# Fitting a nanobody to the charged helices of a DjlA domain protein

A helical surface on which acids and bases lie side by side poses an awkward problem: a binder side chain that pairs with one charge may be repelled by the next. A nanobody faced such a site on the co-chaperone DjlA N-terminal domain-containing protein from Alphaproteobacteria. All structures and binding outcomes described here were computed, and none was measured.

Target sequence: MFAALKTKLTSGAKRMQGKTDMLEAVCAASALVAAADGRIEDSEIEAMAKAVSANEILNTAFSAREIEGSITRMIDRANGGRVGQMGLYREIEEVAADPDAELVLMAALDIAEADGTIDDKETAVLDKVATKLGLKLSSYT

Starting nanobody: QVQLQESGGGLVQAGGSLRLSCAVSGISVSTNDMYWYRQAPGKQRELVAIITKKGNPDYADSAKGRFTISRDNTKNTVYLQMDNLKPEDTAVYYCNAHRGTTKYWGQGTQVTVSS

Folding the sequences together gives this model.
Amino acid sequence: MFAALKTKLTSGAKRMQGKTDMLEAVCAASALVAAADGRIEDSEIEAMAKAVSANEILNTAFSAREIEGSITRMIDRANGGRVGQMGLYREIEEVAADPDAELVLMAALDIAEADGTIDDKETAVLDKVATKLGLKLSSYT
Amino acid sequence: QVQLQESGGGLVQAGGSLRLSCAVSGISVSTNDMYWYRQAPGKQRELVAIITKKGNPDYADSAKGRFTISRDNTKNTVYLQMDNLKPEDTAVYYCNAHRGTTKYWGQGTQVTVSS
């Protein structure tokens, strides 16, 4: 990640403090990306929760306990079939009016890239997340 | 300690109604997402309904239009009103919640719909 982009993300992370809806939107997006290839297995949940809570943007604004609780709930919803996943996209769309909504997409990208190469199915999910936020994924990649 | 206790199941004829209750202690239904799942014999557990901490309900396609999830914050209880029941709704229904990374389940309540 470029230094100028990293500085912008760090400044934005401080503005996220207390915005529980923004935390939930990032975790919803991350859970959807992780579920792009199918169900997230129970054996993966703890490791994924720790990886998300280690994200520097999120852990600047929120405690590890808050992040882990949020991502665990969102993973269960992502594994809940269409009803769970539609609800997660609604959580993301609900923060689109926030002036810092682009941080949701940027944090979700950062988490996905830290987890390895982003494949085509994960990219399709991120594209839909960007659209729900009123953004173009190509502007951030 | 988080405890979830379901009740209200039973035997009902097709087209009938049941109201399931989930009495909750150790967490507040007003600040946590609450879930109803069901599991029919030989099938995977499936999500039926969610009520988010904001009070927004969502339903599986099989339940939409027939089931209503709600909560009573003063009794710390979540409900599933099930109308126009069908034999394929026969299952054990479970209430579910999270506290941190820990999942909590009730013991379940049996719903049996006869034709």

Residues are numbered sequentially along each chain, without an antibody numbering scheme. In the starting model, the nanobody's CDR1 loop met target Arg73 and Arg77, CDR2 reached Arg90 and several acids, and CDR3 lay along the helix from Glu68 to Asp76. Each step made one or two swaps in the template, the best design up to that point.

## Step 1: Y35L and K54Y

Binder Tyr35 in CDR1 rested against target Arg77, while Lys54 in CDR2 formed salt bridges with target Asp21, Glu91 and Glu94. With leucine and tyrosine in their respective places, the variant scored below the template. No reliable pose emerged. Removing a positive charge from an acidic patch was a plausible cost, although either swap could have been responsible.

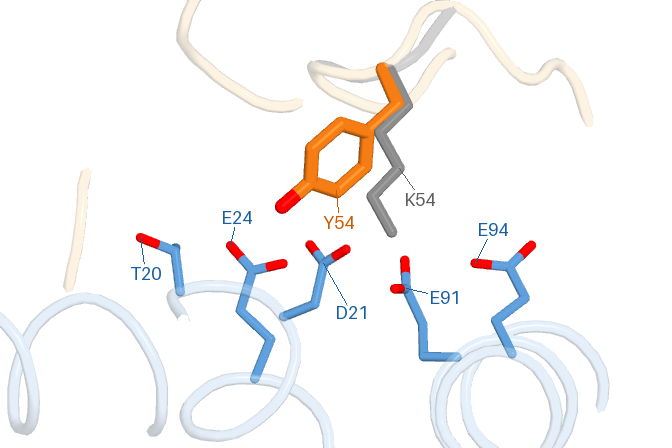
K54Y overlaid on the template pose, with the old side chain gray, the new one orange, and target residues including Asp21, Glu91 and Glu94 blue. Here and below, any dashes link polar atoms that lie close in one sampled model; the description keeps to bonds found in a majority of the models.

## Step 2: Y35R

The same tyrosine, lying against target Arg77, was next changed to arginine alone. The predicted effect was negative. The new side chain could not be placed with confidence, but repulsion between neighboring arginines was a likely cause.

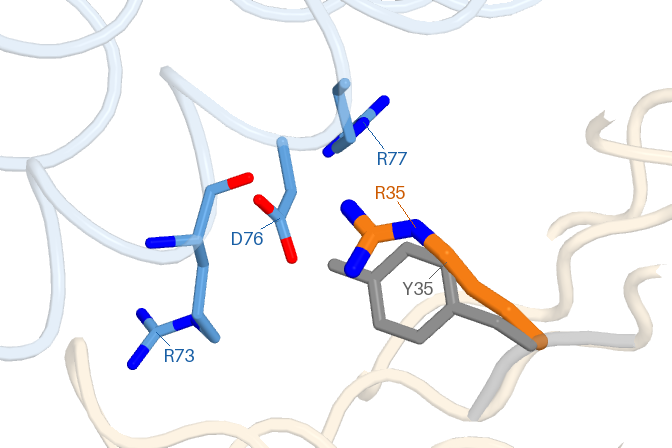
Y35R overlaid on the template pose near target Arg73, Asp76 and Arg77.

## Step 3: N56D and G100L

Asn56 in CDR2, which grazed target Arg90 and Glu94, became aspartate, and Gly100 in CDR3, just within reach of target Gly69 and Thr72, became leucine. The calculation disfavored the pair and left the pose uncertain. Glu94 may have repelled the aspartate, or the loop may have needed glycine's flexibility.

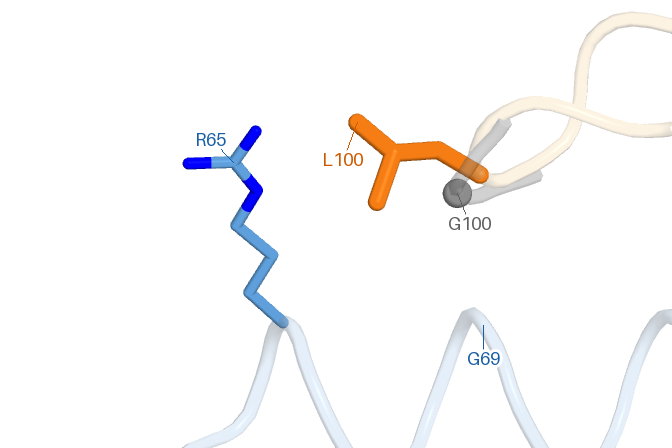
G100L beside target Arg65 and Gly69.

## Step 4: I50T and N96D

Threonine replaced Ile50 in CDR2 and aspartate replaced Asn96 in CDR3, residues that had only brushed target Arg77 and Asp76, respectively. Together the swaps were predicted to destabilize the complex. Without a dependable pose, the loss of nonpolar bulk and the arrival of an acid near Asp76 both remained possible explanations.

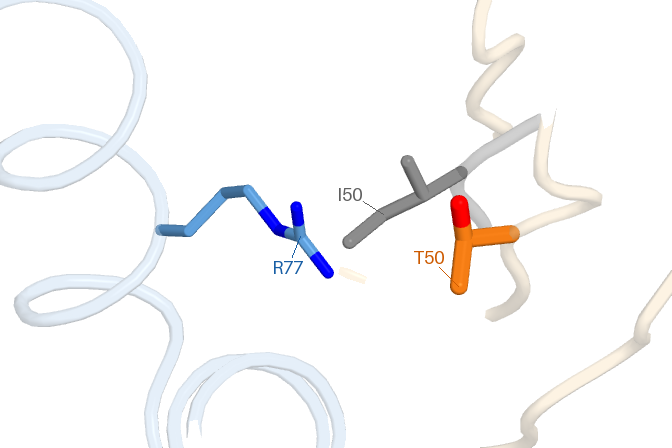
I50T beside target Arg77.

## Step 5: N56R

Binder Asn56, at the fringe of target Arg90 and Glu94, was exchanged for arginine. The modelled interface improved, and N56R entered the template.

Arg56 formed salt bridges with target Glu91 and Glu94 and lay against Arg90. It also came close to the positive charges of target Arg77 and Arg90, but the attraction of the acids, which this long side chain could reach, apparently outweighed that repulsion.

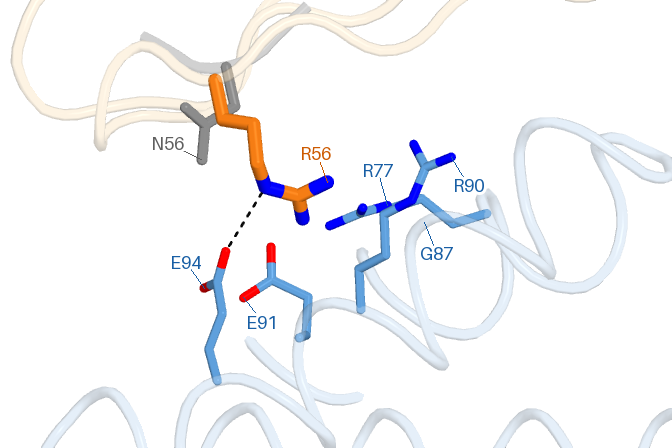
N56R among target Arg77, Gly87, Arg90, Glu91 and Glu94.

## Step 6: T101Q

Thr101 in CDR3 sat against target Glu68. Glutamine in its place scored below the template. The resulting geometry was unclear, though a short, branched side chain may have fitted this spot better than a long, flexible one.

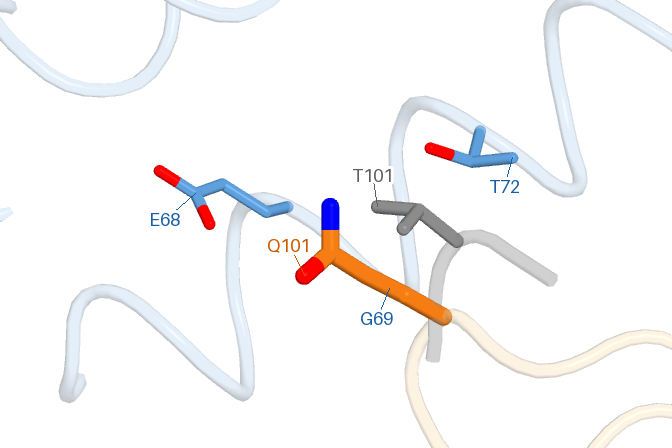
T101Q near target Glu68, Gly69 and Thr72.

## Step 7: K103I

Lys103 in CDR3, which lay against target Asp76 and formed a salt bridge with it, became isoleucine. The predicted effect was strongly negative, and no trustworthy pose was found. Isoleucine cannot pair with a carboxylate, so the swap probably deprived Asp76 of an important partner.

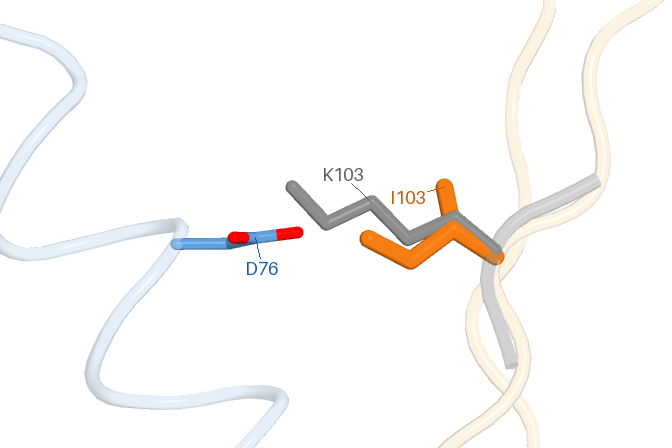
K103I overlaid on the template pose beside target Asp76.

## Step 8: R56N and D58G

Binder Arg56, paired with target Glu91 and Glu94, reverted to asparagine, while Asp58 in CDR2, paired with target Arg90, became glycine. This variant scored far below the template. Its pose was unresolved, but both swaps removed charges that had complemented the same target helix, and both may have contributed.

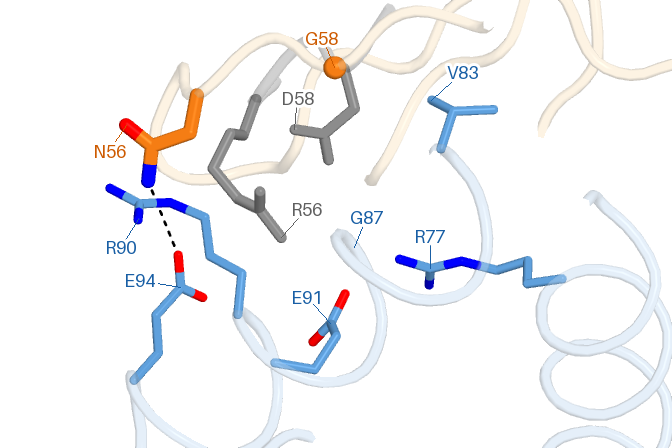
R56N and D58G with target residues including Arg90, Glu91 and Glu94.

## Step 9: D58N

Binder Asp58, the salt bridge partner of target Arg90, was changed on its own to asparagine. The calculation strongly disfavored the swap and gave no firm pose. Because asparagine keeps nearly the shape of aspartate while dropping its charge, the result suggested that the charge itself mattered.

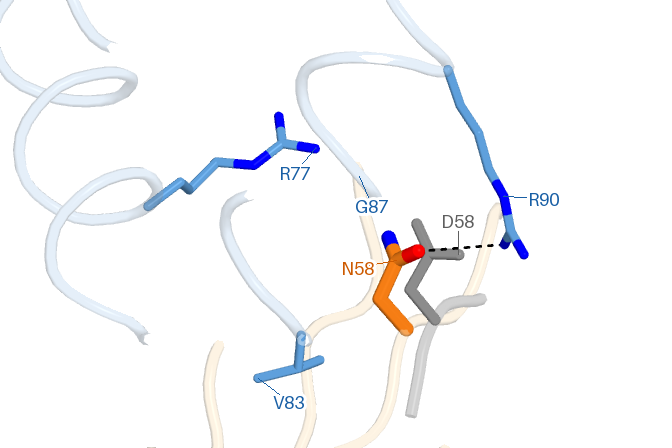
D58N near target Arg77, Val83, Gly87 and Arg90.

## Step 10: G100R and T101S

In CDR3, Gly100 skirted target Gly69 and Thr72, and Thr101 contacted target Glu68. Replacing them with arginine and serine was predicted to destabilize the complex greatly. The new contacts could not be established. Crowding at position 100 or loss of the threonine methyl group could each have played a part.

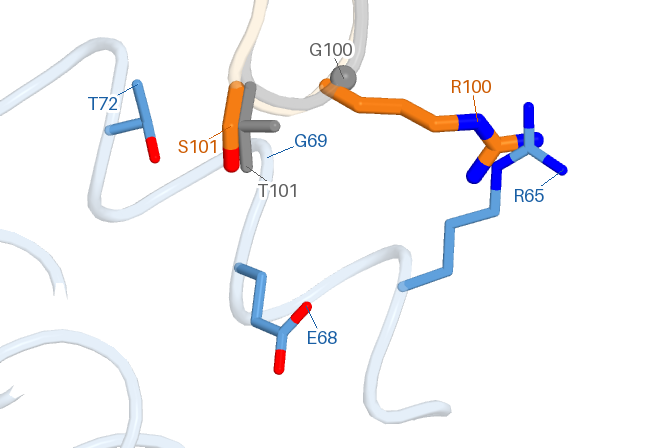
G100R and T101S overlaid on the template pose near target Arg65, Glu68, Gly69 and Thr72.

## Step 11: H98F

His98 in CDR3 lay across target Thr72, Arg73 and Asp76, with a hydrogen bond to Asp76. When it became phenylalanine, the modelled interface improved greatly, and H98F was carried forward.

Phe98 pressed against Arg73 and Asp76, and binder Tyr37 now supplied a hydrogen bond to Asp76. Salt bridges from binder Asp33 to target Arg73 and from binder Lys54 to target Asp21 disappeared. The larger, nonpolar ring may have covered the helix more effectively, but the contacts alone did not explain so large a gain.

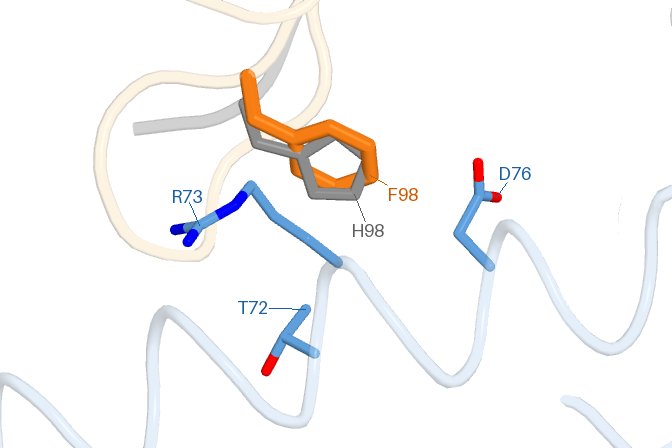
H98F beside target Thr72, Arg73 and Asp76.

## Step 12: Y35E and Y59M

Binder Tyr35, resting on target Arg77, became glutamate, and Tyr59 in CDR2, in marginal contact with target Val83, became methionine. The calculation favored the pair, and both swaps joined the template.

Glu35 formed a salt bridge with Arg77 despite the nearby negative charge of target Asp76, while Met59 remained peripheral. Binder Ile50 settled against Arg77, and binder Arg56, no longer close to that arginine, gained a hydrogen bond to the backbone of target Gly87. The bond from Tyr37 to Asp76 was lost. Charge pairing at position 35 would fit the poorer result with arginine there, although neither swap was tested alone.

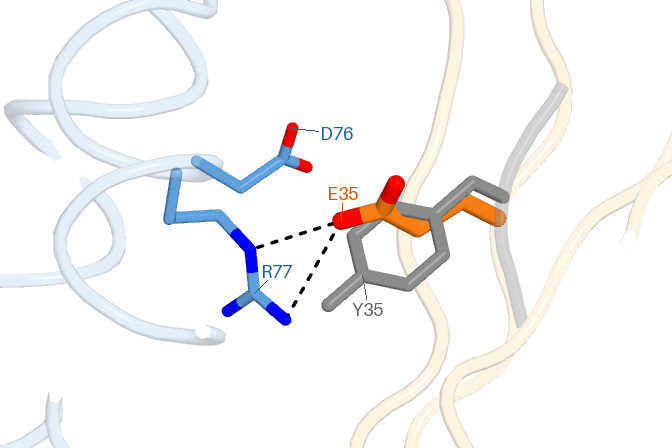
Y35E beside target Asp76 and Arg77.

## Step 13: R56M

Binder Arg56 now engaged target Gly87, Arg90, Glu91 and Glu94. With methionine there, the modelled interface deteriorated. Met56 only grazed Arg90 and Glu94. The salt bridge from binder Glu35 to target Arg77 also vanished, as did a hydrogen bond from the backbone of binder Pro57 to Arg90. Length without charge seemed insufficient.

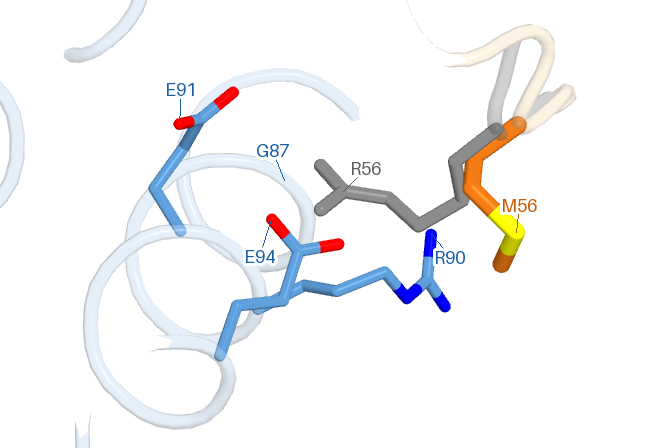
R56M near target Gly87, Arg90, Glu91 and Glu94.

## Step 14: R56Q

The same arginine, bridging target Glu91 and Glu94, was swapped for glutamine. The variant scored below the template. Gln56 still leaned on target Arg90 but could form no salt bridges, and Arg90 lost its hydrogen bond to binder Pro57 and its packing with binder Asp58. A neutral amide apparently could not stand in for the positive charge.

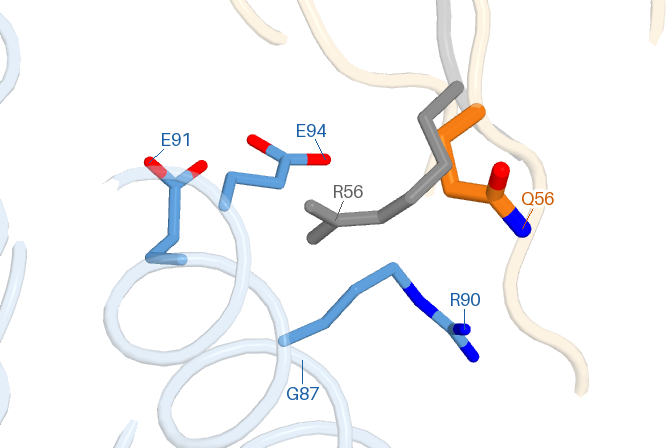
R56Q near target Gly87, Arg90, Glu91 and Glu94.

## Step 15: T101S and K103Q

Binder Thr101, by now against target Glu68 and Thr72, became serine, and binder Lys103, paired with target Asp76, became glutamine. The predicted effect was large and negative.

Ser101 made only glancing contacts, and Gln103 offered Asp76 a hydrogen bond in place of the salt bridge. Binder Asp33 and Tyr37 gained contacts with target Arg77 and Asp76, respectively, while binder Arg56 lost its bond to target Gly87. Looser packing and the missing charge were both likely costs, consistent with earlier swaps at these positions.

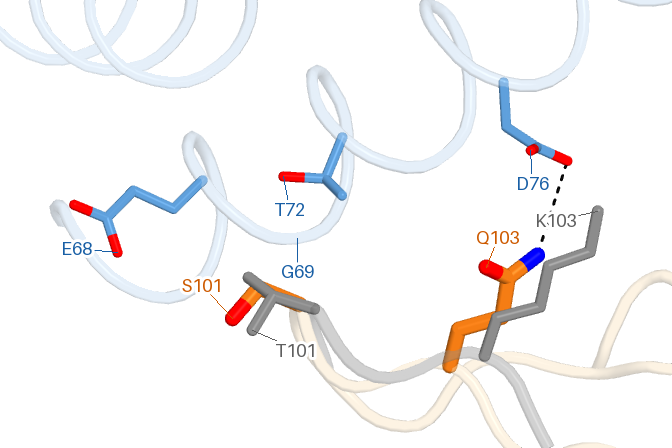
T101S and K103Q along target Glu68, Gly69, Thr72 and Asp76.

## Step 16: T52A

Thr52 in CDR2, which lightly touched target Glu91, was shortened to alanine. The modelled interface deteriorated sharply. Ala52 kept that slight contact, but binder Arg56 lost its links to target Gly87 and Glu91, and binder Pro57 lost its hydrogen bond to target Arg90. Threonine may therefore have acted indirectly, holding the loop in shape for its neighbors.

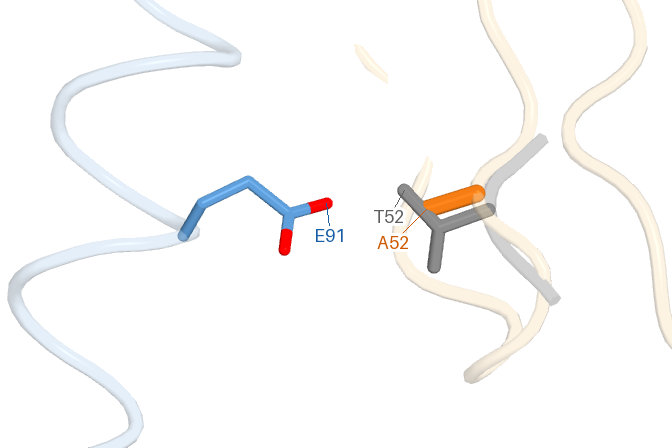
T52A beside target Glu91.

## The design with Y35E, N56R, Y59M and H98F

The template from step 12 was the best design overall. It scored far above the starting nanobody, and its interface was predicted with confidence.

Final nanobody: QVQLQESGGGLVQAGGSLRLSCAVSGISVSTNDMEWYRQAPGKQRELVAIITKKGRPDMADSAKGRFTISRDNTKNTVYLQMDNLKPEDTAVYYCNAFRGTTKYWGQGTQVTVSS

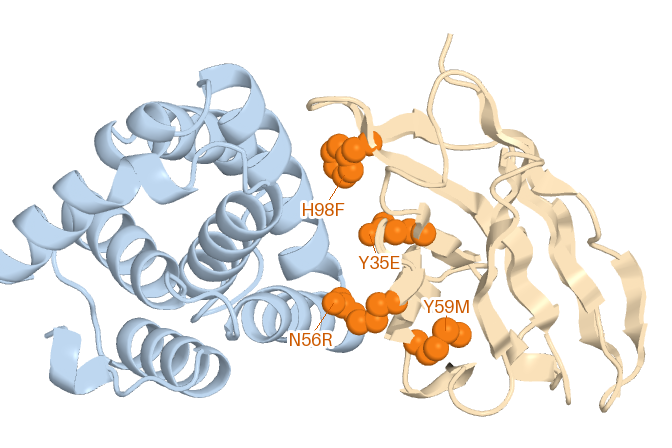
The whole final complex, with the target pale blue, the binder pale orange, and the side chains from Y35E, N56R, Y59M and H98F as orange spheres.

The predictions favored a binder that answered the target's charges locally: arginine at position 56 for target Glu91 and Glu94, aspartate at 58 for Arg90, and lysine at 103 for Asp76. Glutamate at 35, facing target Arg77, fitted this pattern, though it was favored only in company with Met59. Among uncharged binder residues, the calculation preferred phenylalanine at 98 against target Arg73 and Asp76, a compact threonine at 101, and threonine at 52, probably as loop support. It disfavored neutralizing positions 56, 58 or 103, placing arginine at 35, and trimming position 52 to alanine. Replacing Lys54 or enlarging Gly100 also looked unpromising, but that evidence came only from paired swaps.